Substitutions in a minibinder against 2-iminobutanoate/2-iminopropanoate deaminase

The target, 2-iminobutanoate/2-iminopropanoate deaminase, is modelled with this sequence: MSPKRIISTPLAPQPIGPYSQAVQVGNTVYLSGQIGMNVRTNEMVTGPIRDEAQQAFTNMKAVVEASGAKMSDVVKVNIFIRNFNDFPAINDVMKEFFQSPFPARSTVGVAELPKNARVEIESIVVIE

The starting design is a helical minibinder of 75 residues: DFAEEMKRLFKERVKGLSPLEKRLAKPYIDAEELYETLDENFIKLFENFAKIDPQAARVYNIFIELYREVKAENQ

A model of the two together, with the target as the first chain:
Amino acid sequence: MSPKRIISTPLAPQPIGPYSQAVQVGNTVYLSGQIGMNVRTNEMVTGPIRDEAQQAFTNMKAVVEASGAKMSDVVKVNIFIRNFNDFPAINDVMKEFFQSPFPARSTVGVAELPKNARVEIESIVVIE
Amino acid sequence: DFAEEMKRLFKERVKGLSPLEKRLAKPYIDAEELYETLDENFIKLFENFAKIDPQAARVYNIFIELYREVKAENQ
């Protein structure tokens, strides 16, 4: 059994429950979902959805980098949104964090997210 | 000033580390606002993380040691 590596960074919101920001087993890193919470204030980013999404992706990037990986090592992204009217804006923000070849992706509508977030993103990284 | 000295020294101290450790250090070189708001609470997070993640521990301990050295130097 490959040992678990627990990944933590002060550059993303600290866990407030029984979870880690990411866990690595072998070459695969499983990241917890990230919402648009400002890491310094622990408050949700308000205003346009693109600002909230940008913070969520920034938080995810911080955890990816804390694993020793790069954004190009992200192989899967799951996006959870409360309203699909936000999808075009969230999609534009994602383009700011990734470049071709893009990761695999699922986008799913949900009833609620923590802290009344409009978007939550989680990812899987493979480090080679 | 404190922020500039911390950033400069950390960047220099990590140059000799492994490729993985240098990648783990890079966010703290690039995070300009970190150095402007750095305090003891932040250092406590690094202390905890060094215990949790052995692969990153050397990077975090270097940062902690520099914080203490530069803070003492500027008193």

The site lies mainly near the target's N-terminus, where a strand carrying Arg5, Ile6 and Ile7 runs into a loop carrying Ser8, Thr9, Pro10, Leu11 and Gln14. It also takes in Glu65 to Ser67 at the end of a helix, and the loop residues Gly68 and Arg40. All structures and binding effects here are computed, and no binder has been made or tested.

In the starting design, binder residues Tyr28, Phe42, Phe46 and Phe49 gather around target Pro10, while binder Asp53 forms a salt bridge with target Arg5. Each step modifies the baseline, the best design so far, and is judged against it.

Step 1 combines L20S, F46Y, F49Y and D53L, and is predicted to destabilize the complex strongly. In the baseline, binder Leu20 grazes target Ser67 and Gly68, Phe46 rests on Pro10, and Phe49 covers Ser8 to Pro10. The substitutions add hydroxyls to both rings and remove the charge facing target Arg5. The variant cannot be placed reliably on the target, so the cause is unresolved.

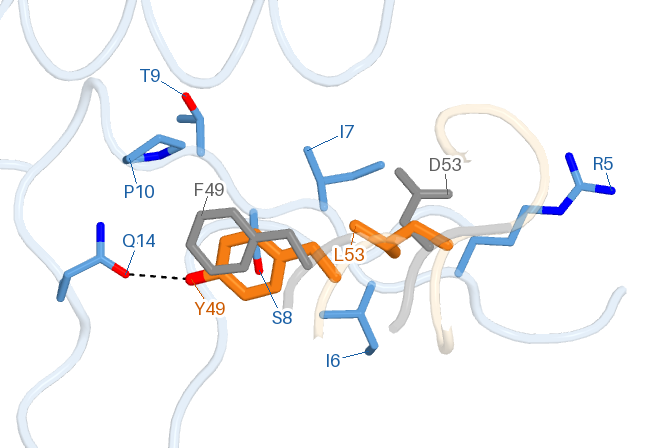
F49Y and D53L beside target Arg5 to Pro10 and Gln14, with old side chains gray, new ones orange and target residues blue. Each close-up shows one of several predicted models, with close polar atoms joined by dashes; the text goes by what most predictions agree on, which may be fewer bonds.

Step 2, Y60E, is expected to help. Binder Tyr60, in helix 5, hydrogen bonds to the backbone of target Ser8, whereas glutamate only brushes that residue. The hydrogen bond from binder Tyr28 to target Thr9 also disappears. These losses do not explain the gain, but they suggest that neither bond is essential. Y60E is carried forward.

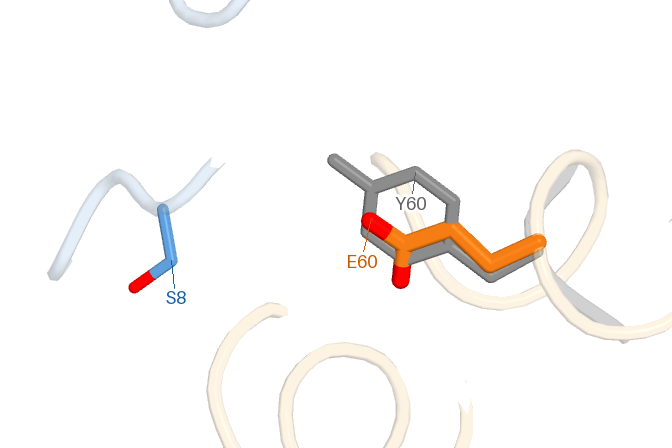
Y60E next to target Ser8.

Step 3 introduces L45Q, which is expected to hurt. Binder Leu45, in helix 4, lies against target Gln14. Glutamine hydrogen bonds to that residue instead, and binder Phe49 gains contact with it too. In this setting, the new bond may not repay the cost of taking a polar amide out of water. The baseline keeps Leu45.

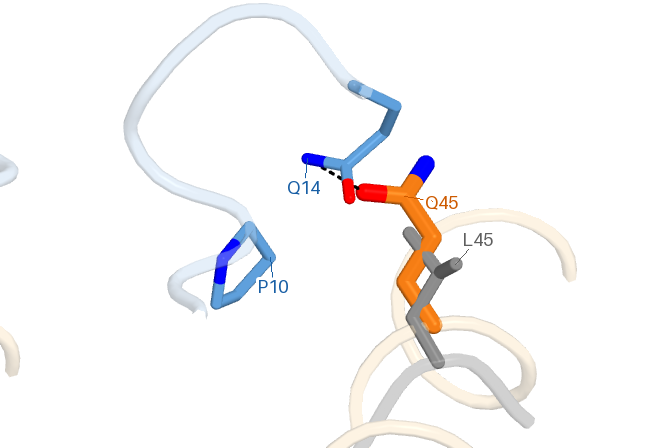
L45Q with target Pro10 and Gln14.

In step 4, L24F, F42Y, F46Y and I52G together are predicted to destabilize the complex severely. Binder Leu24, in helix 2, sits against target Ala66 and Gly68 in the baseline, both phenylalanines meet Pro10, and Ile52 meets Ile6. No dependable binding mode emerges afterwards. Crowding at position 24, more polar rings and a helix-weakening glycine are all plausible contributors.

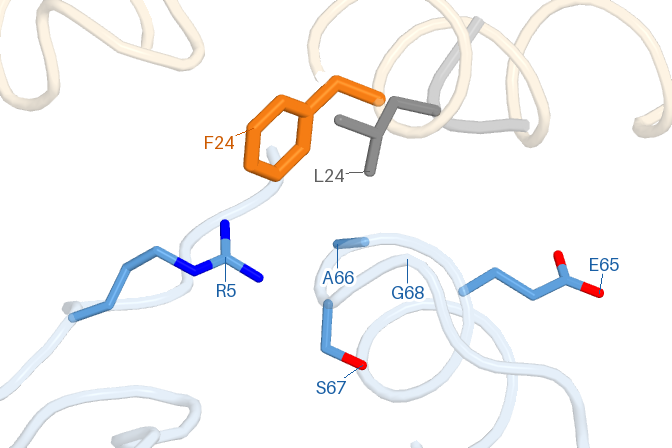
L24F near target Arg5 and Glu65 to Gly68.

Step 5 makes L24M, Y28M, I52V and D53L, a set expected to hurt badly. It removes the binder ring that lies over target Pro10 and Leu11, shortens the side chain on Ile6, and again takes away the acidic partner of Arg5. Flexible methionines may also pack less snugly than the residues they replace, but the variant's position is too uncertain to show this.

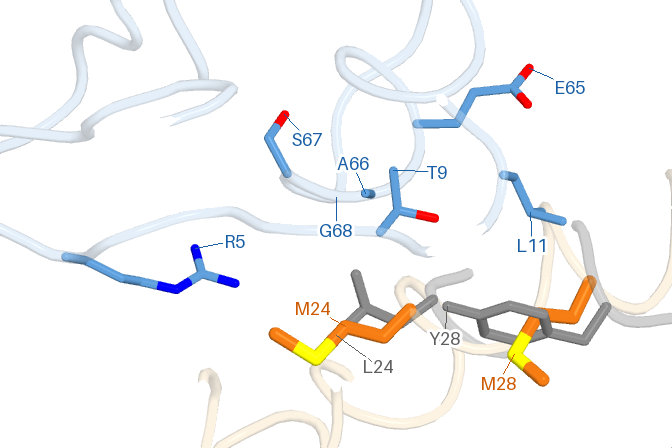
L24M and Y28M with target Thr9, Leu11 and Glu65 to Gly68.

For step 6, with L24V, Y28M, L34Y and F49R, the prediction is a large destabilization. Binder Leu34, in helix 3, has no persistent target contact in the baseline, while Tyr28 and Phe49 both touch target Pro10. Arginine at position 49 would put a long, charged side chain against an uncharged stretch of loop. That may be costly, although the model settles on no clear arrangement.

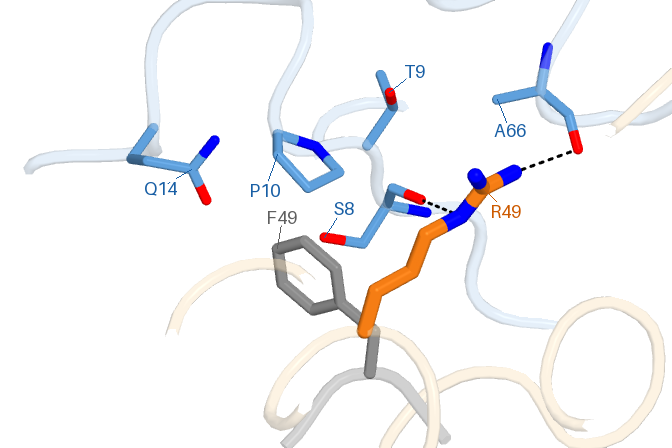
F49R beside target Ser8 to Pro10, Gln14 and Ala66.

Step 7 brings together L34K, F42G, F49S and D53P, and is expected to hurt greatly. The binder gives up the Phe42 and Phe49 rings at target Pro10, along with the carboxylate at Arg5. Glycine and proline could also disturb its backbone. The new contacts cannot be assigned with confidence, and no single substitution can be blamed.

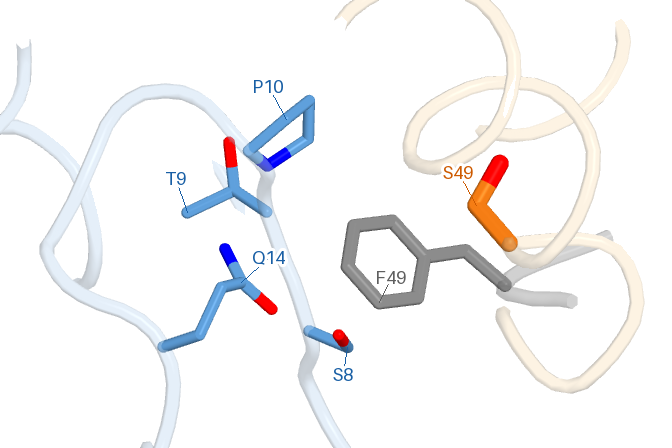
F49S with target Ser8 to Pro10 and Gln14.

Step 8 applies L24I, Y28F, L34K and D53G, which are predicted to destabilize the complex sharply. The first two preserve hydrophobic side chains where the baseline meets target Ala66, Gly68, Pro10 and Leu11. Glycine, however, cannot pair with target Arg5 and may loosen the binder's loop. It is a reasonable suspect, though the variant has no trustworthy placement.

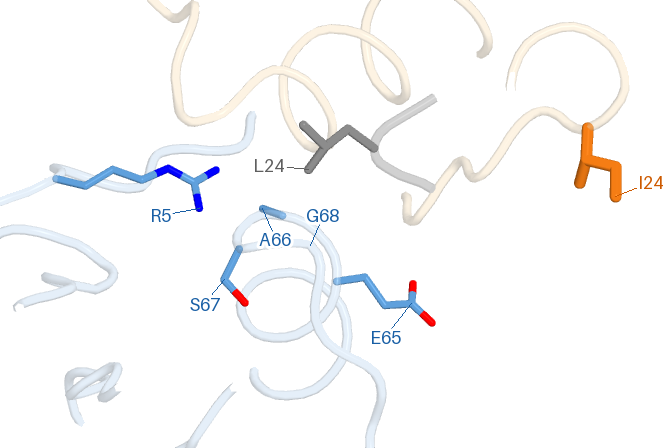
L24I, laid onto the earlier design's pose, near target Arg5 and Glu65 to Gly68.

In step 9, P27Q, T37K, L45Q and F46Y are expected to hurt severely. In the baseline, binder Pro27 rests against target Glu65 and Thr37 lightly touches Arg40, while Leu45 and Phe46 meet Gln14 and Pro10. Lysine could repel Arg40, and a hydroxyl at position 46 may be hard to bury. The complex becomes poorly defined even though binder Asp53 is retained.

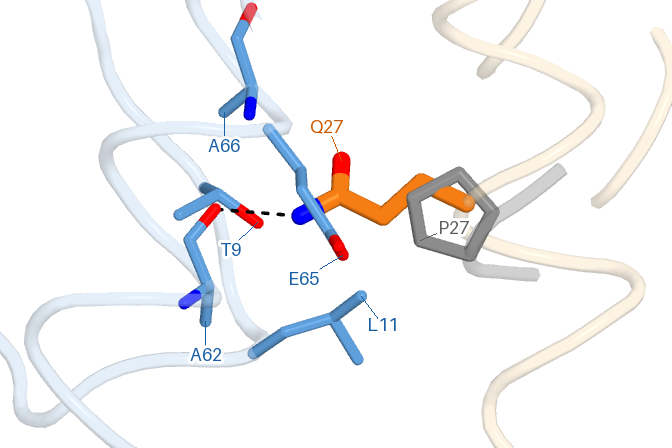
P27Q among target Thr9, Leu11, Ala62, Glu65 and Ala66.

Step 10 combines L24F, L34I, I52N and D53N, with a strongly destabilizing predicted effect. A larger side chain replaces the leucine on target Ala66 and Gly68, a polar one replaces the isoleucine on Ile6, and the partner of Arg5 becomes neutral. Any of these could matter, and no reliable interface is available to inspect.

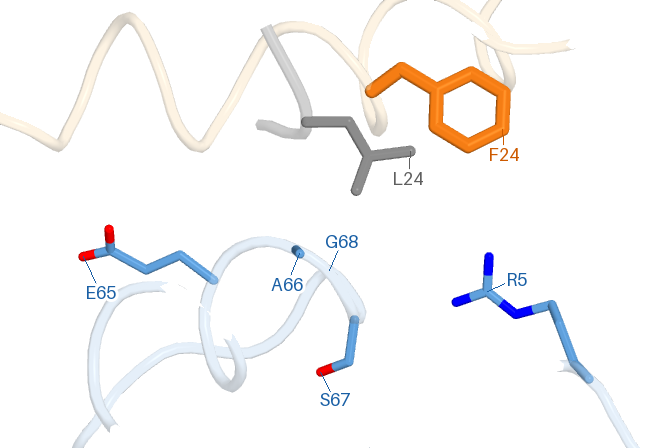
L24F beside target Glu65 to Gly68 and Arg5.

Step 11, R23S, is predicted to destabilize the complex. Binder Arg23 reaches from helix 2 to hydrogen bond with the backbone of target Gly68, whereas serine only skims Glu65 and Gly68. Helix ends expose carbonyls that suit a long, positively charged donor, and serine is probably too short to take that role. The baseline keeps Arg23.

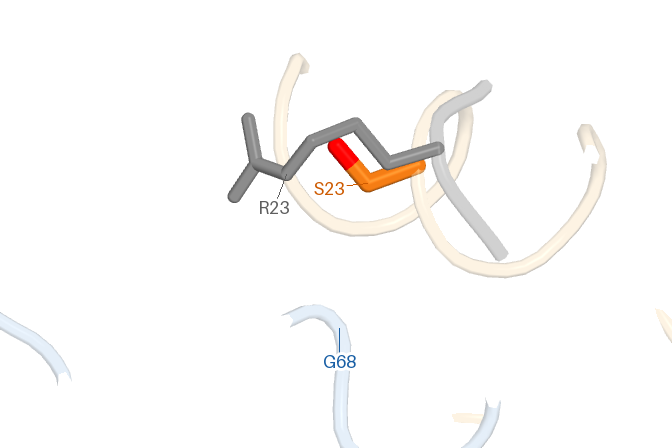
R23S next to target Gly68.

Step 12 makes D53N alone and is expected to hurt greatly. Binder Asp53, in the loop between helices 4 and 5, lies against target Arg5 and forms a salt bridge with it. Asparagine has nearly the same shape but no charge, and with it the binder has no well-defined position. This points to the charge as important, and its loss may contribute to steps 1, 5, 7, 8 and 10. The baseline still carries only Y60E.

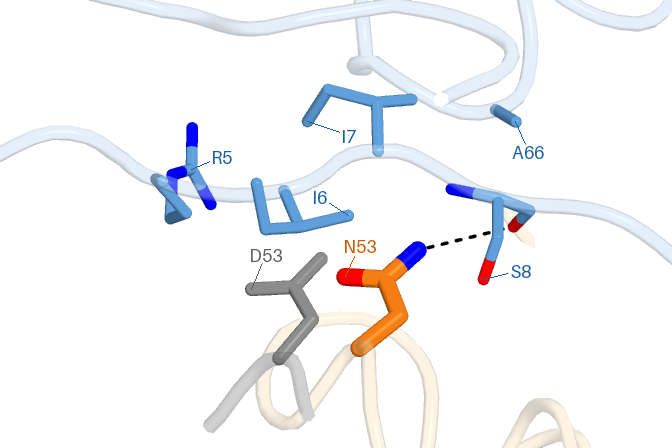
D53N with target Arg5 to Ser8 and Ala66.

Step 13, F42L, is predicted to stabilize the complex. At this helix 4 position, phenylalanine and leucine both contact target Pro10, so the contacts alone do not account for the difference. The smaller side chain may fit more easily among the neighbouring binder rings while staying hydrophobic. F42L joins Y60E in the baseline.

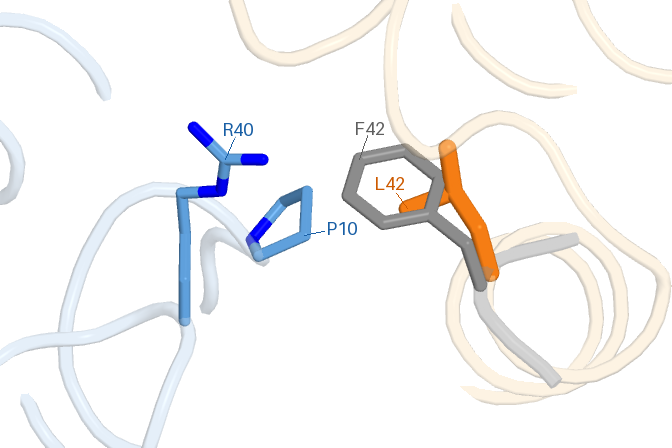
F42L with target Pro10 and Arg40.

Step 14 combines L45Q, F49S, E60F and E65S, and is expected to help. Binder Gln45 contacts target Pro10 as well as Gln14. Ser49 gives up the phenylalanine's contact with target Thr9, but stays against Ser8 and Pro10 and hydrogen bonds to Ser8. Phe60 reaches Pro10, where glutamate had only grazed Ser8. Binder position 65 makes no lasting target contact before or after.

The surrounding interface shifts too. Binder Tyr28 regains its hydrogen bond to target Thr9, Ile52 adds contact with Ser8, and Leu42 leaves Pro10. Binder Asp53 trades its packing against Arg5 for Ile6 while keeping the salt bridge. One reading is that a small residue at position 49 makes room for Phe60 to supply a ring at Pro10, though no substitution is isolated here. L45Q is unfavorable alone in step 3, so its effect either depends on context or is outweighed. All four are carried forward.

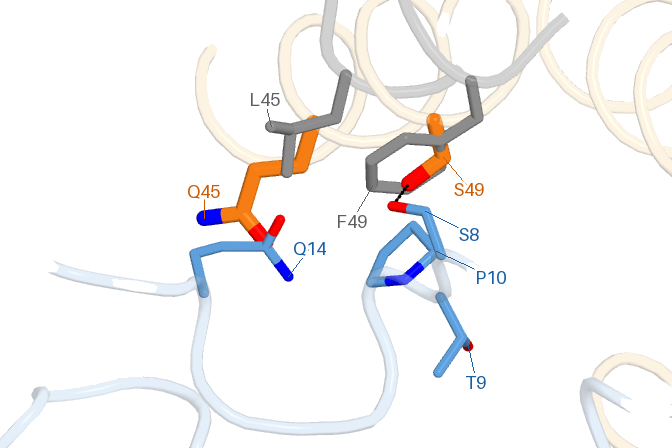
F49S and L45Q beside target Ser8 to Pro10 and Gln14.

Step 15, N41S, leaves predicted stability about the same. Neither asparagine nor serine at this helix 4 position contacts the target consistently, which fits a neutral exchange of small polar side chains. The baseline keeps Asn41.

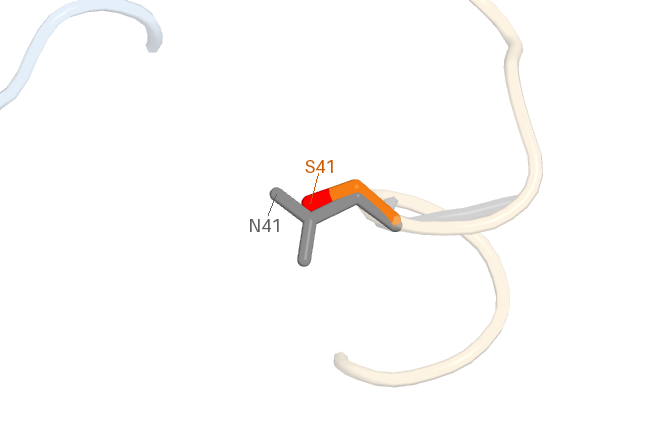
N41S, with no target residue close enough to be drawn.

In step 16, S49A is expected neither to help nor to hurt appreciably. Alanine stays against target Ser8 but loses the serine's hydrogen bond to it and the contact with Pro10. Binder Asp53 also loses a hydrogen bond to the Ser8 backbone, and Phe60 no longer rests on Pro10. These interactions therefore seem dispensable, which cautions against crediting them for step 14. The baseline retains Ser49.

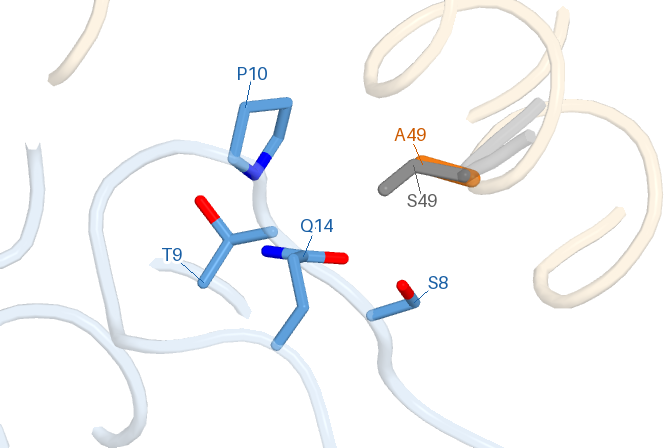
S49A with target Ser8 to Pro10 and Gln14.

Step 17, D53V, is predicted to destabilize the complex strongly. Binder Asp53 pairs with target Arg5, lies along Ile6 and Ile7, and hydrogen bonds to the Ser8 backbone, whereas valine merely rests against Ser8. Binder Ser49, Ile52 and Gln55 lose their contacts with target Pro10, Ile6 and Arg5, respectively, although Arg23 gains one with Gly68. Together with step 12, this suggests that the carboxylate anchors the binder along the strand. The substitution is discarded.

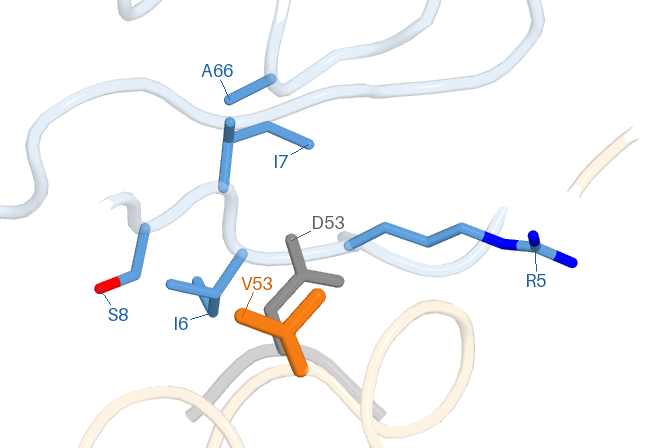
D53V with target Arg5 to Ser8 and Ala66.

The best design overall is that of step 14, which carries F42L, L45Q, F49S, Y60F and E65S relative to the start. It is predicted to form a much more stable complex, with a confidently modelled interface. Its sequence is: DFAEEMKRLFKERVKGLSPLEKRLAKPYIDAEELYETLDENLIKQFENSAKIDPQAARVFNIFISLYREVKAENQ

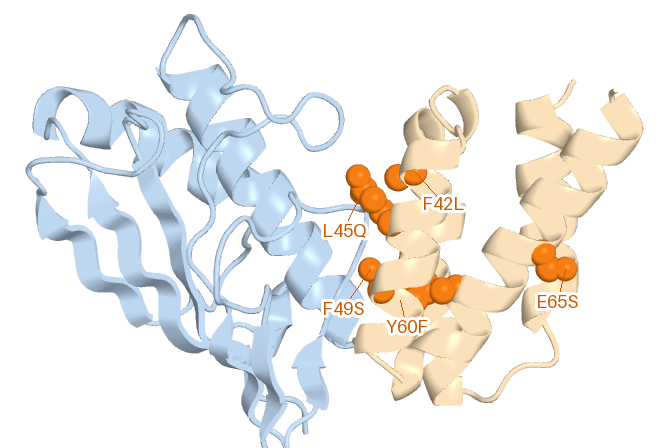
The whole final complex, with the target pale blue, the binder pale orange and side chains that differ from the start as orange spheres.

Against this target, the predictions most clearly favor aspartate at binder position 53, paired with target Arg5 and flanked by Ile52 on Ile6 and Gln55 on Arg5. The favored designs also give target Pro10 and Leu11 a hydrophobic cover, supplied in the best one by binder Tyr28, Ala31, Leu34, Phe46 and Phe60, although their separate contributions are not established. Leucine is preferred to phenylalanine at position 42. Once Gln45 and Phe60 are present, serine and alanine serve about equally at position 49.

The predictions disfavor a neutral residue at position 53, even one as similar as asparagine. In the earlier baseline, they also disfavor shortening Arg23 to serine or introducing Gln45 alone. Every combination that alters binder Leu24, Tyr28, Phe46 or Ile52 fares far worse, so these residues are safest retained, though none is changed in isolation.